# Edits to a Minibinder at the Helical Face of a Hallella Four Helix Bundle

## The starting design and its seat on the target

The target is a four helix bundle protein from Hallella; the sequence used may be one domain of it.

Target sequence: MTEYNAILEKSKRFAVRIVKLYRYLDKTKVPRALSDQILRSGTSIGANAAEAHLAPSSTDFYCKLGISLKEAKETEYWLYVLHGADFIDGRSYESINDDCVEILKILTAILKNRPNRTGKG

The starting design is a minibinder of 84 residues.

Starting design: MPKLSKEDVEKIREAMEENREEFKKIFNDKNYDKDEFLSLLRSVVSKALDERGVEYDDEFFDNQLPDEVAEVLAELIISIQMEQ

Structure prediction before any mutation:
Amino acid sequence: MTEYNAILEKSKRFAVRIVKLYRYLDKTKVPRALSDQILRSGTSIGANAAEAHLAPSSTDFYCKLGISLKEAKETEYWLYVLHGADFIDGRSYESINDDCVEILKILTAILKNRPNRTGKG
Amino acid sequence: MPKLSKEDVEKIREAMEENREEFKKIFNDKNYDKDEFLSLLRSVVSKALDERGVEYDDEFFDNQLPDEVAEVLAELIISIQMEQ
Repeated sequence: MTEYNAILEKSKRFAVRIVKLYRYLDKTKVPRALSDQILRSGTSIGANAAEAHLAPSSTDFYCKLGISLKEAKETEYWLYVLHGADFIDGRSYESINDDCVEILKILTAILKNRPNRTGKG
Repeated sequence: MPKLSKEDVEKIREAMEENREEFKKIFNDKNYDKDEFLSLLRSVVSKALDERGVEYDDEFFDNQLPDEVAEVLAELIISIQMEQ
């Protein structure tokens, strides 16, 4: 299985975990803005990865995966904040964050192997 | 906590798709309202389960969605975001 096929599967499973986290957080006192942010960033990873699949060019493919990576980094940040503010416990944080970090590593590897664009936009 | 058959999950998926535009409208609203989004989710799933004769209670949505419902919802959210 290619790294791209792995990212599609992993990001979809991660989105399911994020939806479940989002529902769980509704029963906590977490600020609404925080739970909304992690829902959007956590599910956007898979949305942008799926859009890369539909990309008409290599440039668009890597652009969409770049956006997916950015969303994964944002999600990692919000997971850290949720744990640091005691909205999720350490076990839950480590489990979800490990999935997020795995996605980060795959996306980083794919983007590092991107053919060099010229030095102009 | 209801145990959902494959037919129950497909009924939920159909109901979610029938209400896709309402989910999309709420999700993409610049003043996103989590309560409105989750209320719609509860209403759509509850109606689907009622039509299937599946018993459930409010705990169905308390801490965790059943894995199958969470998967359907995640798929919907991903597809809504792909339309952006």

Every structure and every binding outcome described here was computed; none was measured at the bench.

The binder sat against helical parts of the target through three regions. The first ran from the end of its helix 1 into helix 2. Here Phe27 packed on the target's Leu39 and Arg40, Tyr32 met the target's Tyr22 and Asp36, and Lys34, Asp35 and Leu38 gathered around the target's Tyr22, Arg23, Asp26 and Arg32. The second was the loop before helix 3, where Phe61, Asp62 and Leu65 faced the target's Arg23 and Lys27. The third was helix 3 itself. Its Ala70, Glu71, Leu73, Ala74, Ile77, Ile78 and Met82 lay along a largely nonpolar strip that included the target's Val16, Val19 and Ala47, while Asp67 formed a salt bridge with the target's Lys20 and Gln81 hydrogen-bonded to the target's Thr43 and Ser44.

Candidates were tried one after another, each built on the template, meaning the best design so far. A candidate replaced the template only if it was predicted to bind better.

## Helix 2, helix 3 and the residues that flank them

The first candidate carried K34F/L38K/M82K. For this variant, the predicted binding affinity declined by a large margin, and the template stood. In the template, the side chain of Lys34 hydrogen-bonded to the backbone of the target's Tyr22, Leu38 packed on the target's Tyr22, Arg23 and Asp26, and Met82 packed on the target's Ala47, Ala50 and Glu51. The model could not place the edited binder with confidence, so its new contacts are unknown. Two nonpolar side chains had become charged, which probably suited their nonpolar surroundings poorly, but the three edits cannot be separated.

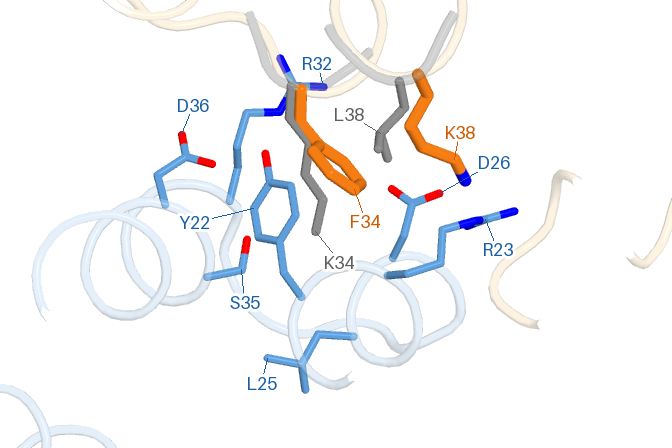
Close-up of K34F and L38K laid onto the earlier design's pose, with old side chains in gray, new ones in orange and target residues, including Tyr22, Arg23, Asp26 and Arg32, in blue. The close-ups each come from a single predicted structure, whose polar contacts are dashed; the discussion ignores those that don't recur across predictions.

The next candidate was I77Q, in the middle of helix 3. After I77Q, the binder was predicted to hold on to the target far more loosely than the template did, and the edit was dropped. Ile77 had packed on the target's Thr43. No reliable pose emerged for Gln77. A likely reason is that a polar amide gives up nonpolar contact and pays a cost when it is buried.

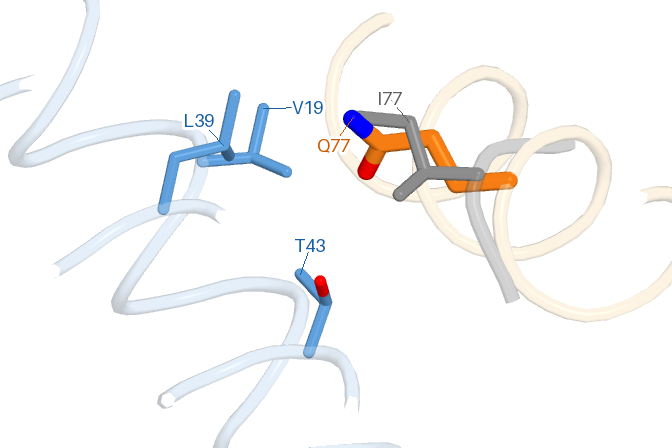
Close-up of I77Q laid onto the earlier design's pose, with the target's Val19, Leu39 and Thr43.

One turn earlier on the same helix came A74R. If the binder took on A74R, its engagement with the target would likely be severely impaired, so the template was kept. Ala74 was a small side chain resting on the target's Ala15 and Val16. The arginine could not be positioned with any certainty, but it is far longer and carries a charge, and it presumably had no room where a methyl group had fitted.

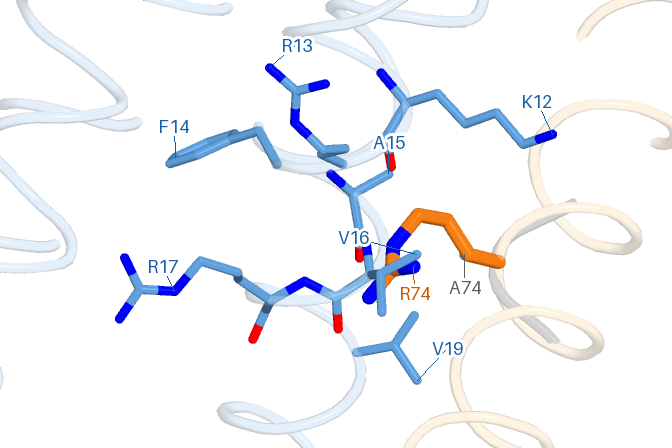
Close-up of A74R laid onto the earlier design's pose, with target residues including Lys12, Ala15, Val16 and Val19.

The following candidate combined F27Q/F61W/L65Q. Computed for F27Q/F61W/L65Q: much weaker binding to the target, and no change of template. Phe27 had packed on the target's Leu39 and Arg40, and its backbone had hydrogen-bonded to Arg40. The backbone of Phe61 had hydrogen-bonded to the target's Arg23, on which Leu65 also packed. The prediction gave no dependable view of the replacements. Two of the edits exchanged nonpolar side chains for polar amides, a plausible source of the loss, though none of the three was tested alone here.

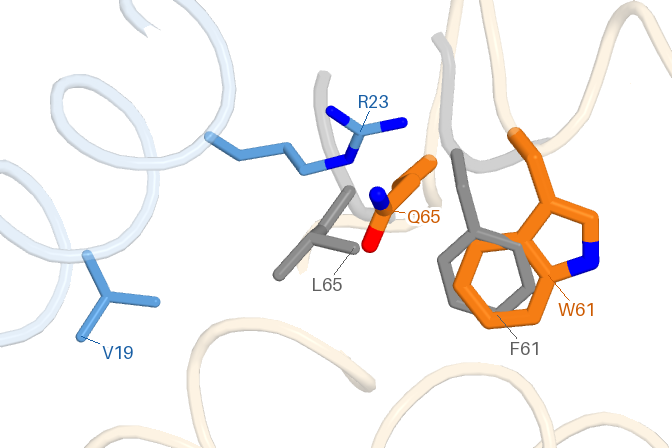
Close-up of L65Q and F61W laid onto the earlier design's pose, with the target's Val19 and Arg23.

## Position 38 and the length of helix 3

L38W then returned to helix 2. Once the L38W variant was adopted, the binder was expected to bind the target more tightly, and the edit was carried forward. Trp38 still packed on the target's Tyr22, Arg23 and Asp26, as Leu38 had, and added a hydrogen bond to Asp26. There were costs nearby: Tyr32 lost its packing on the target's Tyr22 while gaining a backbone hydrogen bond to Arg32, Lys34 lost its hydrogen bond to the backbone of Tyr22, and Asp35 lost its salt bridge with Arg32. The gain probably reflects the broad aromatic surface of tryptophan, together with its ability to hydrogen-bond.

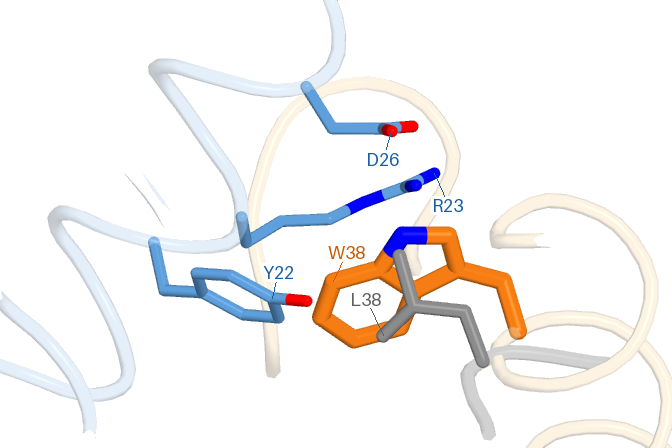
Close-up of L38W with the target's Tyr22, Arg23 and Asp26.

A70R addressed the start of helix 3. Bottom line on A70R: much poorer predicted binding, and the template was retained. Ala70 packed on the target's Lys20. The pose of the arginine could not be trusted, but a bulky, positively charged side chain beside a lysine would be expected to meet both crowding and repulsion.

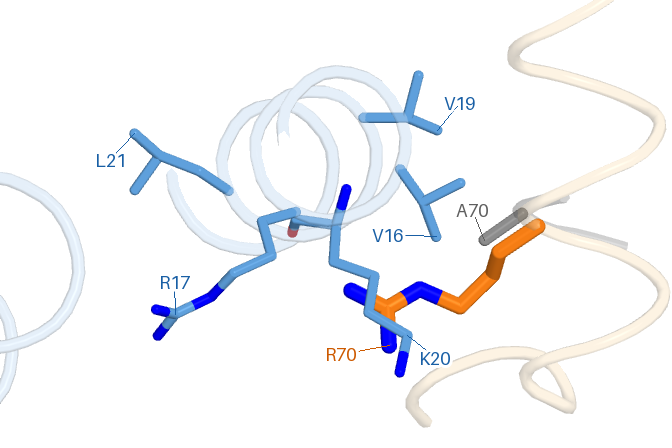
Close-up of A70R laid onto the earlier design's pose, with target residues including Val16, Val19 and Lys20.

Next came K34Y/E71M/M82N. For this variant, the predicted binding affinity again declined greatly, and none of the edits was kept. In the template, Lys34 now formed a salt bridge with the target's Asp26 and hydrogen-bonded to the target's Ser35, Glu71 packed on Val16, and Met82 packed on Ala47, Ala50 and Glu51. The new arrangement was too uncertain to interpret. Tyrosine cannot replace the positive charge of Lys34, which may have mattered, but the blame cannot be divided among the three.

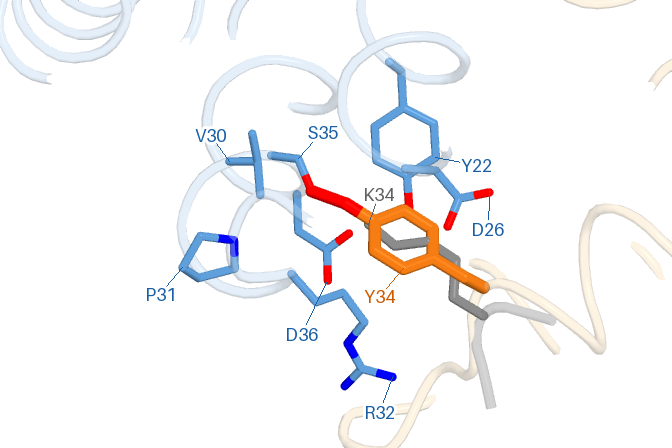
Close-up of K34Y with target residues including Tyr22, Asp26, Arg32 and Ser35.

M82A, near the end of helix 3, was then tried alone. After M82A, the binder was predicted to hold on to the target more tightly than the template did, and Ala82 became part of the new template. The contacts do not explain this. Ala82 kept only the packing on the target's Ala47, giving up that on Ala50 and Glu51. Elsewhere, Phe27 lost its packing on Leu39, and Trp38 lost both its hydrogen bond to Asp26 and its packing there.

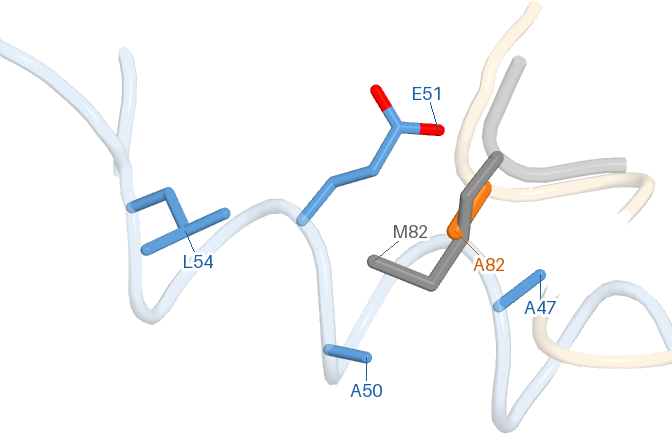
Close-up of M82A with the target's Ala47, Ala50, Glu51 and Leu54.

E71N followed. If the binder took on E71N, its engagement with the target would likely be greatly impaired, and the edit was rejected. Asn71 still packed on the target's Val16, just as Glu71 had. Trp38 regained its hydrogen bond to Asp26 and Gln81 packed on Thr43, whereas Phe27 lost its packing on Arg40 and Ile78 its packing on Ala47. These mixed changes do not account for so large a drop; the loss of a negative charge facing a target surface rich in lysine and arginine may have contributed.

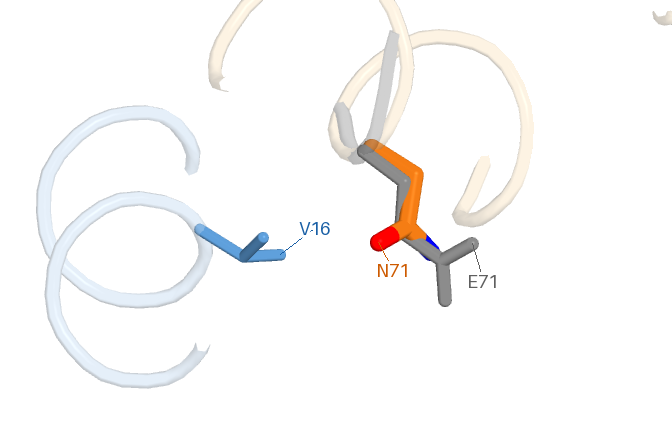
Close-up of E71N with the target's Val16.

## The loop before helix 3 and the target's basic residues

N63D altered a loop residue that had no lasting contact with the target. Computed for N63D: essentially unaltered binding to the target, so the template stayed as it was. Asp63 formed a salt bridge with the target's Lys27. The cost of drawing both charged groups away from water may have offset the attraction between them.

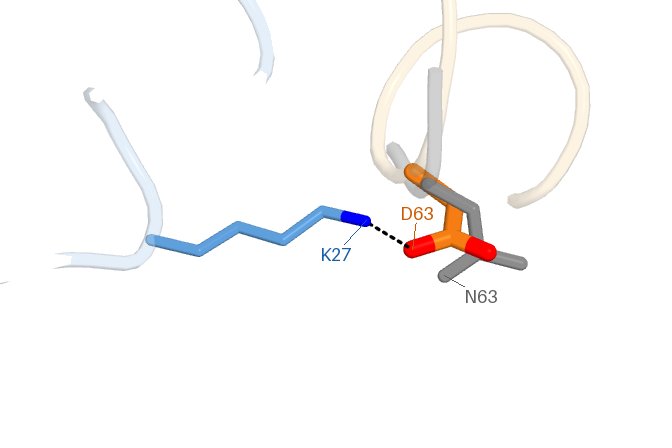
Close-up of N63D with the target's Lys27.

The candidate F27L/D62E/A70G touched three sites at once. Once the F27L/D62E/A70G variant was adopted, the binder was expected to bind the target far more loosely, and the template was not replaced. Phe27 had packed on the target's Arg40 and made a backbone hydrogen bond to it, the backbone of Asp62 had hydrogen-bonded to Lys27, and Ala70 had packed on Lys20. No pose was firm enough to show what replaced these contacts. Glycine tends to loosen a helix, which may have hurt, but the three effects remain entangled.

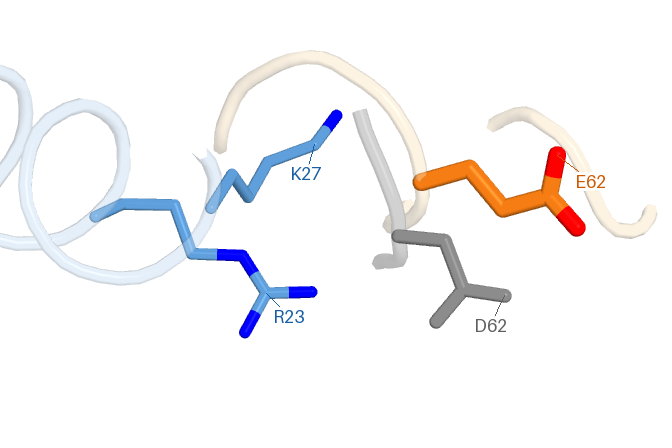
Close-up of D62E with the target's Arg23 and Lys27.

E75L tested a charged position on helix 3. Bottom line on E75L: much poorer predicted binding, with the template left in place. Glu75 had both packed on the target's Lys12 and formed a salt bridge with it; Leu75 kept only the packing. Phe27 gained packing on Leu39, Tyr32 on Arg40 and Gln81 on Ala47, while Leu65 lost its packing on Arg23 and Ile78 its packing on Ala47. The simplest inference is that leucine cannot satisfy the charge of Lys12.

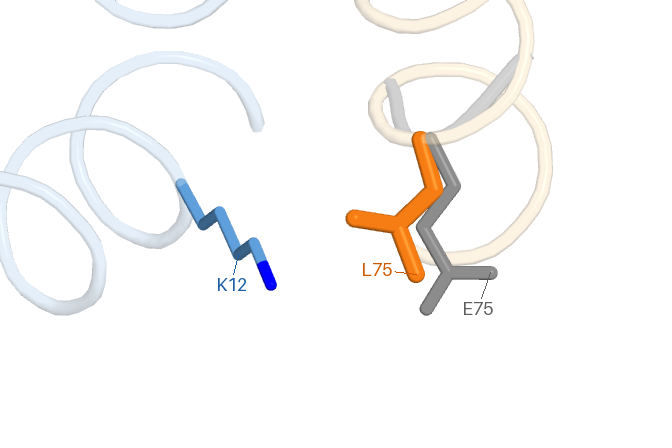
Close-up of E75L with the target's Lys12.

L65D made the opposite kind of exchange in the loop. For the L65D variant, the predicted binding affinity declined by a wide margin, and Leu65 was kept. Leu65 had packed on the target's Arg23, and Asp65 formed a salt bridge with it instead. Phe27 lost its packing on Arg40, and Tyr32 its hydrogen bond to the target's Tyr22. The new salt bridge apparently did not repay the lost nonpolar contact.

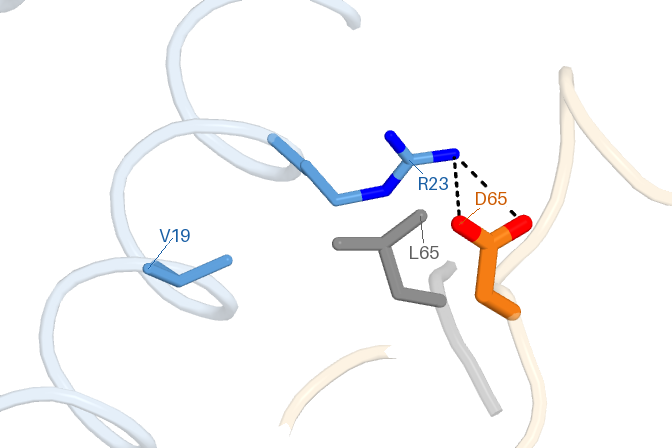
Close-up of L65D with the target's Val19 and Arg23.

## Position 32 and the contacts around it

The next candidate joined Y32F/N63D/V69I. After Y32F/N63D/V69I, the binder was predicted to hold on to the target more tightly than the template did, and all three edits were carried forward. Tyr32 had hydrogen-bonded to the target's Tyr22 and packed on Asp36. Phe32 gave up that hydrogen bond but packed on Tyr22, Asp36 and Leu39 and made a backbone hydrogen bond to Arg32. Phe27 also regained its packing on Leu39, while Lys34 lost its packing on Tyr22. Asp63 made only a marginal contact with Lys27, and residue 69 had no steady target contact before or after. Greater nonpolar contact at Phe32 is a reasonable explanation. N63D alone had made almost no difference, but Y32F and V69I were not tested separately.

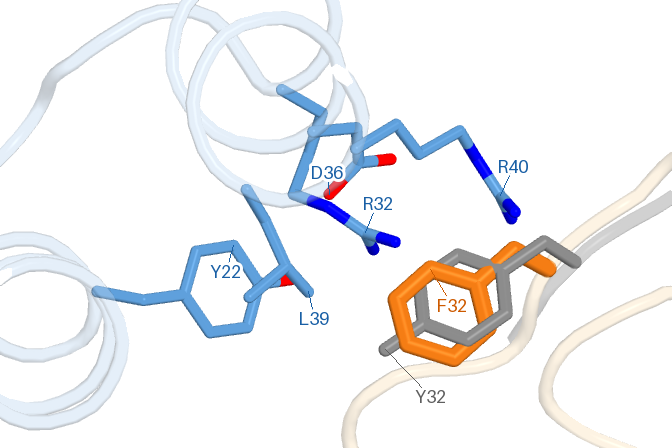
Close-up of Y32F with the target's Tyr22, Arg32, Asp36, Leu39 and Arg40.

A70V revisited the start of helix 3. If the binder took on A70V, its engagement with the target would likely be strongly impaired, and Ala70 remained. Val70 packed on the target's Lys20, as Ala70 had, and also on Val19. Lys34 regained packing on Tyr22, but Phe61 lost its packing on Arg23 and Leu73 its packing on Val19. The bulkier valine may have crowded a close-fitting spot and disturbed its neighbours.

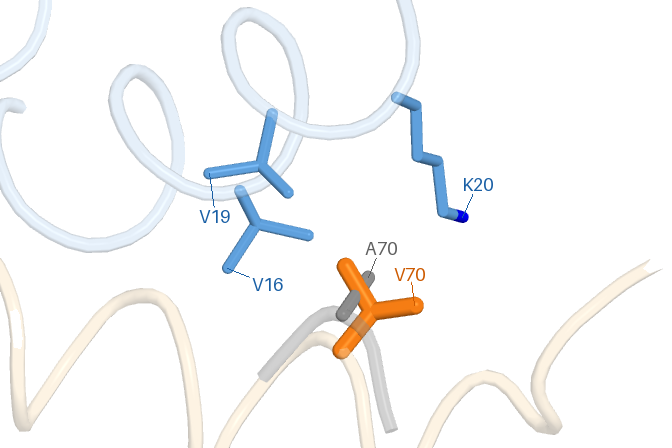
Close-up of A70V with the target's Val16, Val19 and Lys20.

D29Q/W38V/I77T spread its edits across all three elements of the first and third regions. Computed for D29Q/W38V/I77T: much weaker binding to the target, and the template held. Asp29 had only a slight contact with the target's Arg40, Trp38 packed on Tyr22 and Arg23, and Ile77 packed on Thr43. The edited side chains could not be located reliably. Valine offers much less surface than tryptophan, a likely handicap, although the separate contributions are unknown.

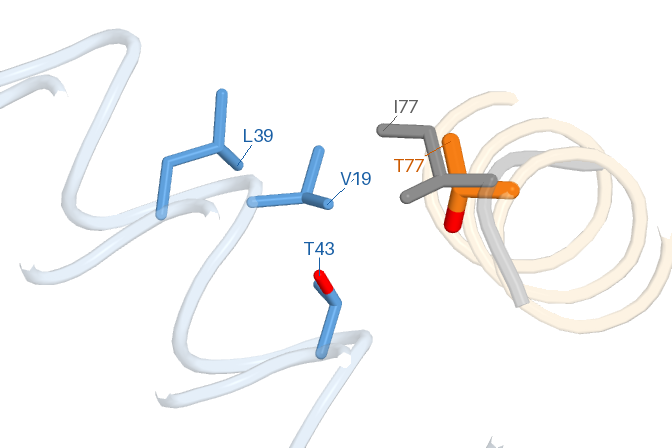
Close-up of I77T laid onto the earlier design's pose, with the target's Val19, Leu39 and Thr43.

F32Q then changed position 32 by itself. Once the F32Q variant was adopted, the binder was expected to bind the target far more loosely, so Phe32 was retained. Gln32 preserved the backbone hydrogen bond to the target's Arg32 but lost all packing on Tyr22, Asp36 and Leu39. Trp38 regained its hydrogen bond to and packing on Asp26, yet Phe27 lost its backbone hydrogen bond to Arg40 and Lys34 its salt bridge with Asp26. The polar side chain evidently could not stand in for the aromatic ring in the model.

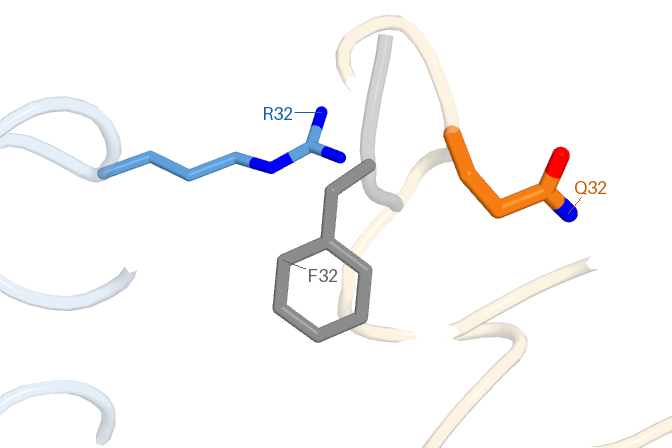
Close-up of F32Q, with the old binder laid onto the new pose, and the target's Arg32.

## The best design

The best design overall was the template that entered with Y32F/N63D/V69I, which also carried L38W and M82A. It was predicted to bind far better than the starting design, in a confidently modelled pose.

Best design: MPKLSKEDVEKIREAMEENREEFKKIFNDKNFDKDEFWSLLRSVVSKALDERGVEYDDEFFDDQLPDEIAEVLAELIISIQAEQ

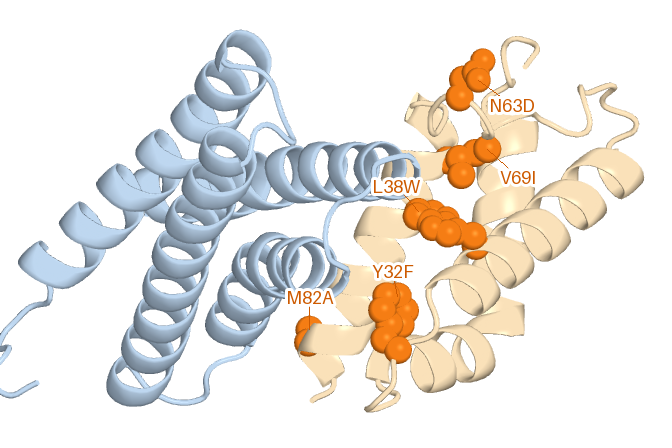
The whole final complex, with the target in pale blue, the binder in pale orange and the side chains that differ from the start shown as orange spheres.

## What this target wants from a binder

The predictions favor broad aromatic side chains where the binder's helix 2 region meets the target's Tyr22 and its neighbours. Tryptophan at position 38 was preferred to leucine, and phenylalanine at position 32 clearly to glutamine. The benefit of phenylalanine over tyrosine is less certain, because that edit arrived with others.

Along helix 3, the predictions favor small side chains at three places. Alanine at position 70 outperformed arginine and valine, alanine at 74 outperformed arginine, and alanine at 82 outperformed methionine. Position 77 calls for a nonpolar side chain such as isoleucine, since glutamine alone was costly. Glutamate is favored at 71 and at 75, where it pairs with the target's Lys12.

In the loop, leucine at position 65 should be kept against the target's Arg23; a salt bridge there was a poor substitute. A negative charge at 63 seems optional. Phe27, Lys34, Phe61 and Asp62 all contact the target in the best design, but they were changed only in combination, so their individual importance remains open.

What to avoid, on these predictions, is bulk at the alanine positions, polar groups in place of nonpolar contacts, and the removal of negative charge from helix 3. Contact counting alone is also a weak guide: M82A was favored despite touching less of the target.